The target was a DUF503 domain-containing protein from Planctomycetota.

Target sequence: MVLAILQFELLIPGAESLKDKRRVVNSLKDRLHREHQVSVAEVGLLDTPHAARMALALVTNDGRRAGQTLDRITTRLRALNEAELGDCSREILHDPKGEDSAPGPDGPDRSLDSEMLRRALDESEDAA

Starting nanobody, numbered sequentially along the chain: EVQLVESGGGLVQAGGSLRLSCVASGIISPTNLMAWYRQPPGNERDWVATITSRRTGYADSVKGRFTVSRDNAKNTLYLQMNSLEPEDTATYYCWDYKQNIWGQGTLVTVSS

Modelled complex:
């Protein structure tokens, strides 16, 4: 099983209000879900009209296909009209359930998903 | 660490112009979002203008009169303010999205 994660900043310099941002963010989420069957959420900067921190995820059997899908999504994000792609990072996890889902010292890895997302956000802010 | 220092404020008569500068002490990424805000006396801080690598945005109250720009080689953000009105009187702050830091502000007073 392959889990692919893309985290990115969505910059909306013309948005004056959270209502303006919500319209742009929701339109993008709907488009990405429809075109690529990904789960998309706003995960940070919720009180900032000018920017959104976004995350998306998809599950597949094929790591090459996962990478290609993230490449296509990134290309779409660079072509947005109402927003600008800021920092962007990806992570592809092979068999994340296999080692972490075993009944062992750490238990189920629901916290792993949260930890991986938080870690990727930190890395995308530091990466040049 | 990055610090922001605004300058260029002062007293100006209505209809006049000022250019504000915001100099960053550290390296600012070219893809970063930066903004100008202002705080009128006794009021909350209001958004004025935003700039990214490719786009700008303006509050309706300043469109056509103010222009935001930046010089990445000098790590400097600018706000050109034309046709100033008494309602533009405020302390002007620059803001860096990535660091979530503010400058100390520069006072602009527009007399009628």
């Amino acid at each position: 099983m392959v889990l692919a994660i893309l985290q990115f900043e969505l910059l909306i310099p013309g948005a004056e209000s959270l209502k303006d941002k919500r319209r742009v963010v929701n339109s993008l989420k709907d488009r990405l879900h429809r075109e690529h069957q990904v789960s998309v959420a706003e995960v940070g900067l919720l009180d900032t009209p000018h920017a959104a921190r976004m995350a998306l995820a998809l599950v597949t059997n094929d790591g090459r296909r996962a990478g290609q899908t993230l490449d296509r999504i990134t290309t779409r994000l660079r072509a947005l009209n109402e927003a600008e792609l800021g920092d962007c990072s990806r992570e592809i996890l092979h068999d994340p359930k296999g080692e972490d889902s075993a009944p062992g010292p750490d238990g189920p890895d629901r916290s792993l998903d949260s930890e991986m997302l938080r870690r990727a956000l930190d890395e995308s802010e530091d990466a040049a | 660490e990055v610090q922001l220092v605004e300058s260029g404020g002062g007293l100006v008569q209505a209809g006049g112009s000022l250019r504000l500068s915001c100099v960053a002490s550290g390296i600012i990424s070219p893809t970063n979002l930066m903004a100008w805000y202002r705080q009128p006396p006794g009021n909350e801080r209001d958004w004025v203008a935003t700039i990214t690598s490719r786009r700008t945005g303006y509050a309706d109250s300043v469109k056509g009169r103010f222009t935001v720009s930046r010089d990445n080689a000098k790590n400097t953000l600018y706000l050109q303010m034309n046709s100033l009105e008494p309602e533009d009187t405020a302390t002007y702050y620059c803001w860096d999205y990535k660091q979530n830091i503010w400058g100390q502000g520069t006072l602009v007073t527009v007399s009628s």

All structures and mutational effects described here were computed, and none was measured experimentally.

The first variant combined T to R at position 31 and L to G at position 33, both in CDR1. T31 had only grazed target L11 and D87, whereas L33 had packed against L11. Predicted binding was reduced, and the starting nanobody remained the working design. No reliable binding mode emerged. Glycine may have left L11 uncovered, although the arginine could also have contributed.

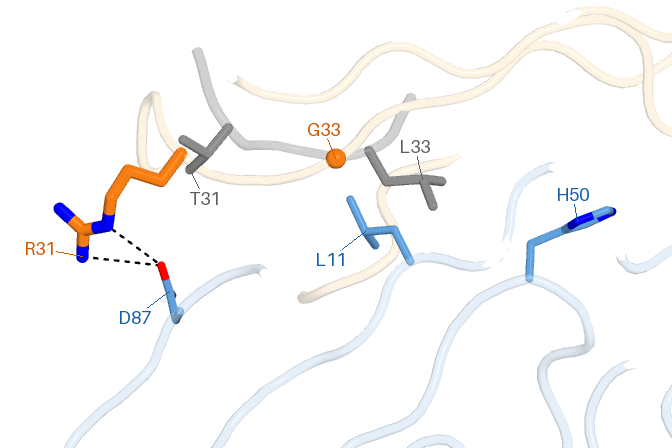
T31R and L33G near target L11, H50 and D87, with old side chains in gray, new ones in orange and target residues in blue. Throughout, dashed lines are the polar contacts of just the one model drawn; the text follows the consensus of the predictions, so the two can differ.

In CDR2, R to K at position 54 replaced a side chain that lay against target E84. Predicted binding was essentially unchanged, and the mutation was not kept. The lysine also packed on E84 and hydrogen bonded to it through the backbone, while binder Y97 gained contact with target L11. One long, basic residue apparently served as well as the other.

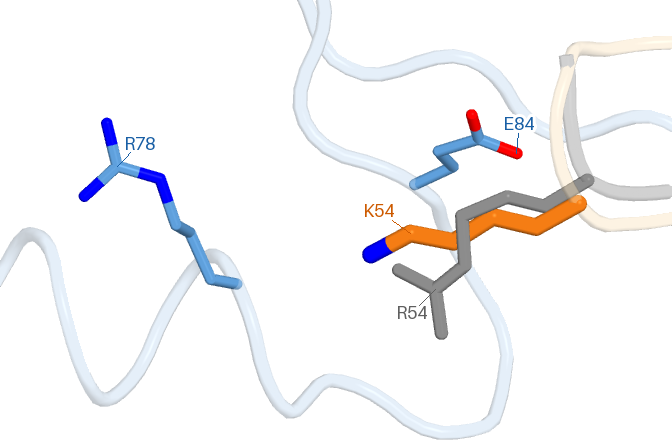
R54K with target R78 and E84.

Y to R at position 97 altered a CDR3 residue that hydrogen bonded to target E9 and rested on E9, L45 and A51. The variant was expected to bind about as well as the working design, which stayed in place. R97 formed a salt bridge with E9, but the tyrosine's packing disappeared and binder K98 lost its own bridge to E9. Despite added contacts from binder W47 and T50 to target G14 and P13, the arginine seemed mainly to exchange one charge pair for another.

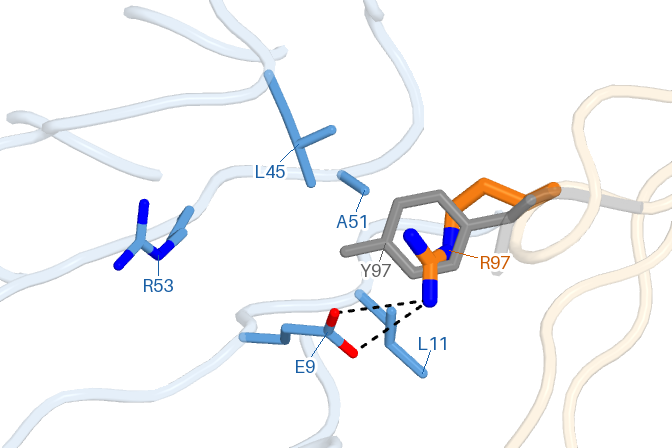
Y97R with target E9, L11, L45, A51 and R53.

R to A at position 54 removed most of the side chain that packed on target E84. The computed effect was neutral, and arginine was retained. A54 made a backbone hydrogen bond to E84, and binder W47 gained contact with target G14. Together with the lysine result, this suggested that the side chain at position 54 contributed little in this background.

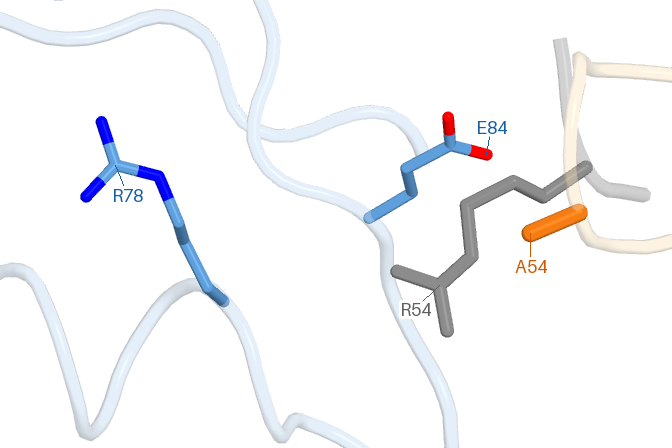
R54A with target R78 and E84.

The next variant carried T to N at position 52, where the CDR2 threonine packed on target L11 and P13 and hydrogen bonded to E84. It was expected to be a weaker binder and was discarded. The complex could not be modelled with confidence. A larger, more polar amide may have fitted poorly against the two nonpolar target residues.

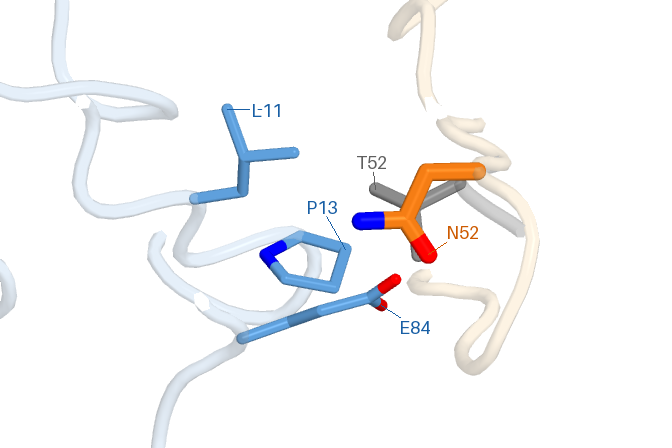
T52N, overlaid on the earlier design's pose, with target L11, P13 and E84.

R to L at position 55 replaced a CDR2 arginine that touched target P13 and hydrogen bonded to the backbone of L80 and N81. Predicted binding was greatly improved, and this variant became the working design. Leucine packed on both P13 and A83. Nearby, binder S53 gained a backbone hydrogen bond to target E84, and binder R54 now bonded to the target backbone at L80 and A83. A compact hydrophobic side chain probably suited the proline and alanine surface better, while letting its neighbors take over the polar contacts.

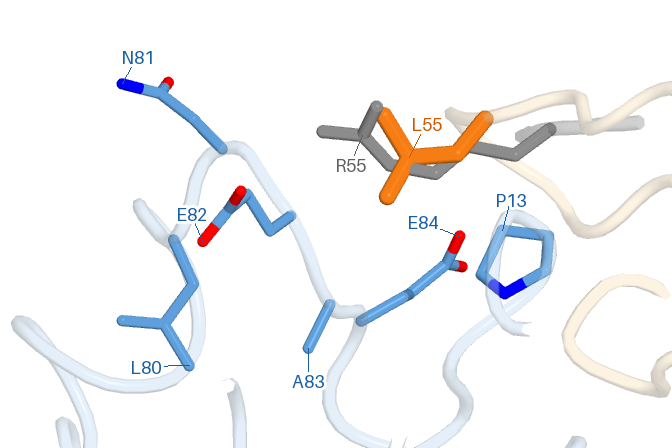
R55L with target P13 and residues L80 to E84.

N to Y at position 32 was then paired with Y to L at position 97. N32, in CDR1, had no persistent target contact, while Y97 hydrogen bonded to target E9 and packed on E9, L11, L45 and A51. The pair was computed to be favorable, and both mutations were carried forward. Y32 packed against and hydrogen bonded to E9 and D87, also bonding to the D87 backbone, whereas L97 only brushed L11 and A51. CDR1 thus appeared to take over the engagement of E9, although this variant did not separate the two effects.

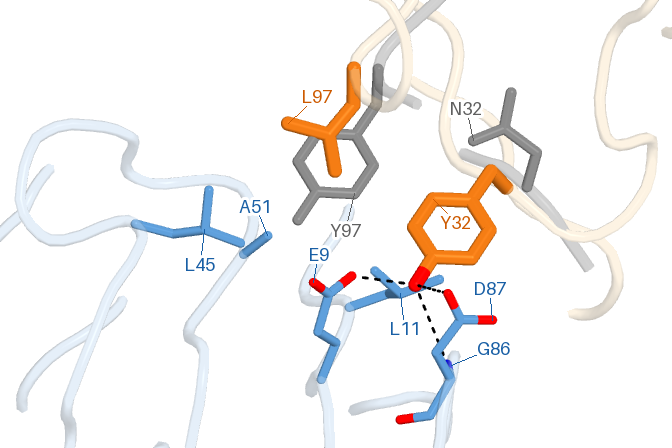
N32Y and Y97L with target E9, L11, L45, A51, G86 and D87.

Another variant joined A to R at position 59 with K to N at position 98. A59, in CDR2, lay at the edge of target E16, and K98, in CDR3, formed a salt bridge with target D87. Predicted binding was reduced, so neither mutation was adopted. R59 found no stable partner, and N98 kept only marginal contact with D87. Loss of the charge pair was a plausible cause, but it was not tested alone.

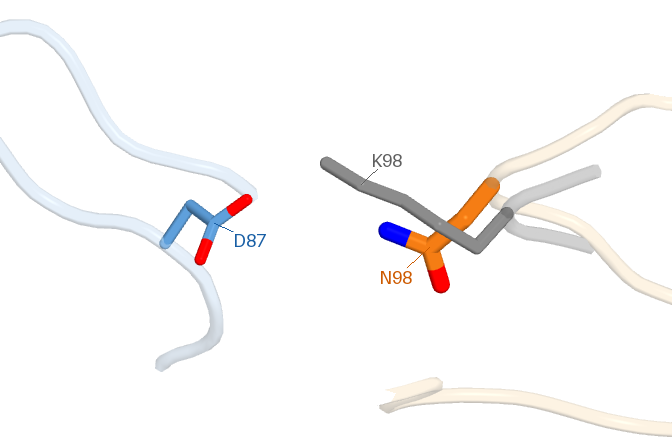
K98N with target D87.

L to F at position 55 and G to W at position 57 placed aromatic residues in CDR2. L55 had packed on target P13 and A83, and G57 had lightly touched P13 and G14. This combination was computed to be strongly unfavorable and was dropped. F55 contacted P13 and E84 but no longer A83, W57 lay on P13 and G14, and binder W95 reached target T48. The added contacts did not account for the result; one or both rings may have been too bulky beside P13.

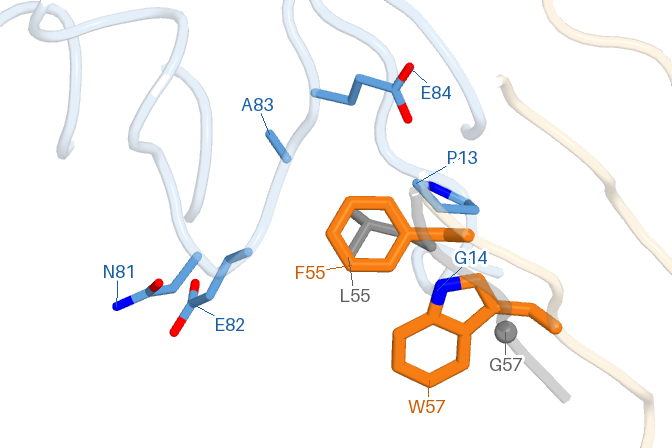
L55F and G57W with target P13, G14 and residues N81 to E84.

T to R at position 52 was tested with L to Q at position 55. Both original residues packed on target P13; T52 also contacted L11 and hydrogen bonded to E84, and L55 covered A83. A much weaker binder was predicted, leaving the working design as it was. No dependable complex was obtained. Both mutations put long, polar side chains against a largely nonpolar patch, and either could have disrupted it.

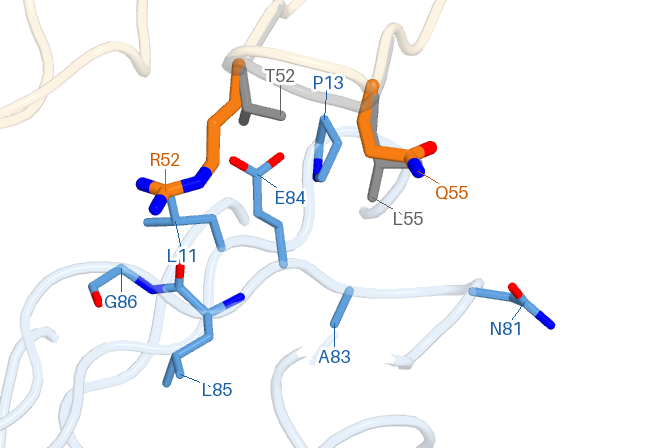
T52R and L55Q, overlaid on the earlier design's pose, with target L11, P13, N81, A83 and E84.

G to E at position 57 and A to G at position 59 changed residues with only slight contacts, to target P13 and G14 and to target E16, respectively. Predicted binding fell sharply, and the pair was set aside. The placement of the nanobody became uncertain, which the small original contacts did not explain. Negative charge near E16 or altered backbone flexibility might have been responsible.

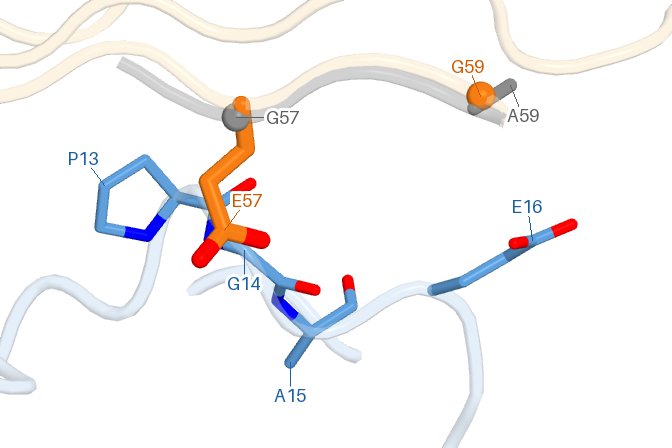
G57E and A59G, overlaid on the earlier design's pose, with target P13, G14, A15 and E16.

The following variant comprised T to I at position 31 and S to L at position 53. T31 made no lasting target contact in the working design, while S53, in CDR2, hydrogen bonded to target E84. These mutations were computed to be highly unfavorable and were not retained. The model gave no trustworthy orientation. Leucine may have crowded E84, though an effect of the isoleucine could not be excluded.

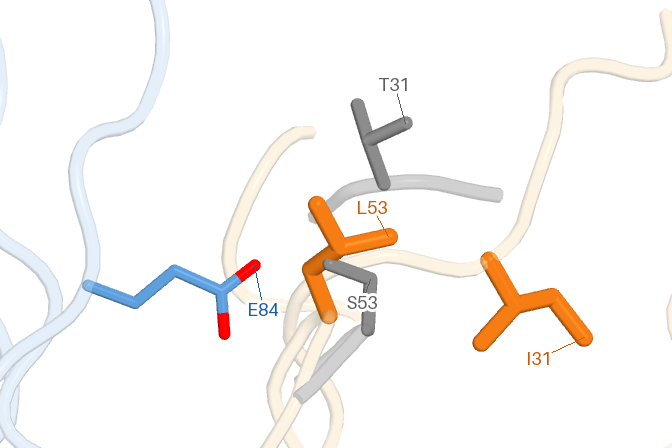
T31I and S53L, overlaid on the earlier design's pose, with target E84.

Y to L at position 32 replaced the ring that packed against and hydrogen bonded to target E9 and D87. The variant was expected to be a far weaker binder, so tyrosine stayed. L32 made no consistent contact with the target. This single mutation showed that the working design depended on Y32, probably because tyrosine offered reach, a flat packing surface and a hydroxyl group suited to the acidic site.

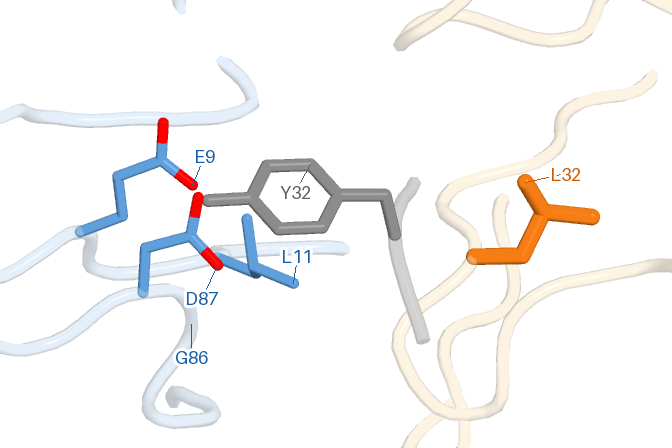
Y32L with target E9, L11, G86 and D87.

T to A at position 52 was combined with S to P at position 53. Both original residues hydrogen bonded to target E84, and T52 also packed on L11 and P13. Predicted binding was improved, and the double mutant became the working design. A52 preserved the packing on L11 and P13, and P53 rested against E84. Binder L55 gained packing and a backbone hydrogen bond with E84, and binder T50 met target H50. The two hydroxyl groups were evidently dispensable in this combination. A smaller residue beside a rigid proline may have seated the loop more closely, but their contributions were not separated.

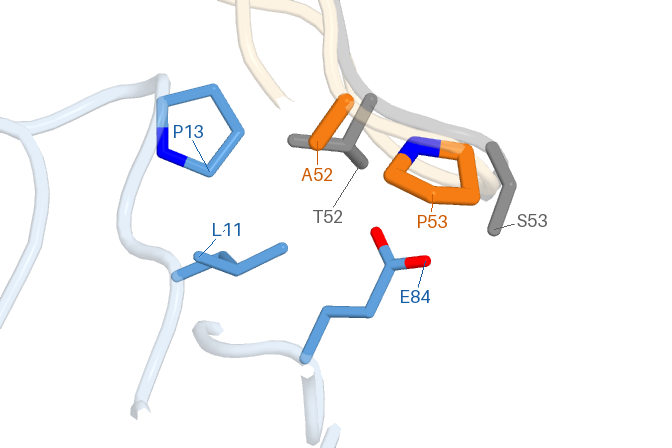
T52A and S53P with target L11, P13 and E84.

Y to N at position 32 and L to Y at position 97 restored the starting residues at both sites. Y32 had packed on target E9, L11, G86 and D87, with hydrogen bonds to E9 and the D87 backbone, and L97 had packed on L45 and A51. Predicted binding was greatly reduced, and the reversions were rejected. Y97 recovered its bond to E9 and its packing on E9, L45 and A51, and binder T31 bonded to D87. However, N32 was disengaged, and binder T50 lost contact with target H50. As the earlier leucine at position 32 had also suggested, the tyrosine there seemed difficult to replace.

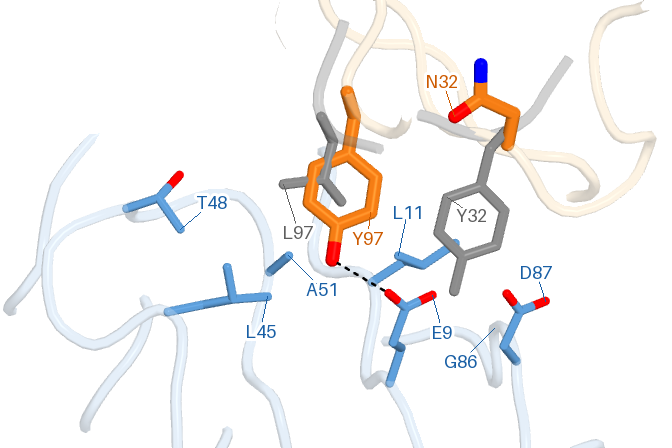
Y32N and L97Y with target E9, L11, L45, T48, A51, G86 and D87.

R to E at position 54 was introduced with L to G at position 97. R54 had hydrogen bonded to the backbone of target L80 and A83, packed on E84 and bonded to it through its own backbone; L97 had covered L45 and A51. The computed effect was strongly unfavorable, and the working design was kept. E54 retained only the E84 contacts, and G97 made no stable contact. Binder W47 gained target G14, but binder Y32 lost its hold on G86 and D87. An acidic side chain beside E84, the loss of leucine packing, or both could have been responsible.

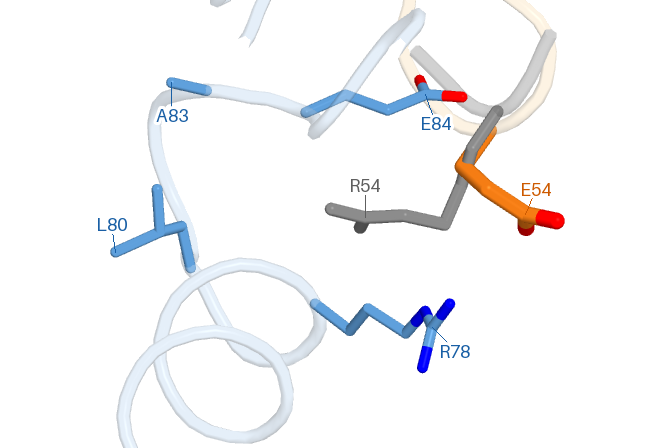
R54E with target R78, L80, A83 and E84.

The best design overall carried N32Y, T52A, S53P, R55L and Y97L. It had a confidently modelled interface and was expected to be a much stronger binder than the starting nanobody.

Final sequence: EVQLVESGGGLVQAGGSLRLSCVASGIISPTYLMAWYRQPPGNERDWVATIAPRLTGYADSVKGRFTVSRDNAKNTLYLQMNSLEPEDTATYYCWDLKQNIWGQGTLVTVSS

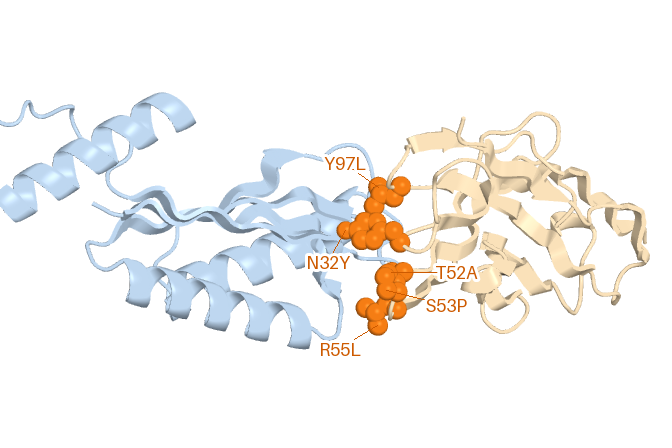
The whole final complex, with the target in pale blue, the binder in pale orange and side chains that differ from the start as orange spheres.

Overall, the predictions favored a binder that covered the target's nonpolar L11, P13 and A83 with modestly sized side chains and met acidic E9 and D87 with a hydrogen-bonding ring and a positive charge. The clearest individual preferences were for leucine at binder position 55, on P13 and A83, and tyrosine at position 32, across E9 and D87. Alanine at 52 and proline at 53 were favored as a pair, with target E84 held by packing and by the binder's backbone. Paired mutations gave less direct support for keeping L33 on target L11, L97 on L45 and A51, and K98 bridging E9 and D87. R54 was replaceable early on but later bonded to the target backbone. Binder Y37 and W47, which contacted target H50, were never varied, nor was D60, which remained close to the like-charged E16.

The predictions disfavored asparagine at position 52 and loss of the tyrosine at 32. They also disfavored combinations that included arginine at 31 or 52, leucine at 53, glutamine or phenylalanine at 55, tryptophan at 57, glutamate at 54 or 57, glycine at 33 or 97, or loss of the charge at 98.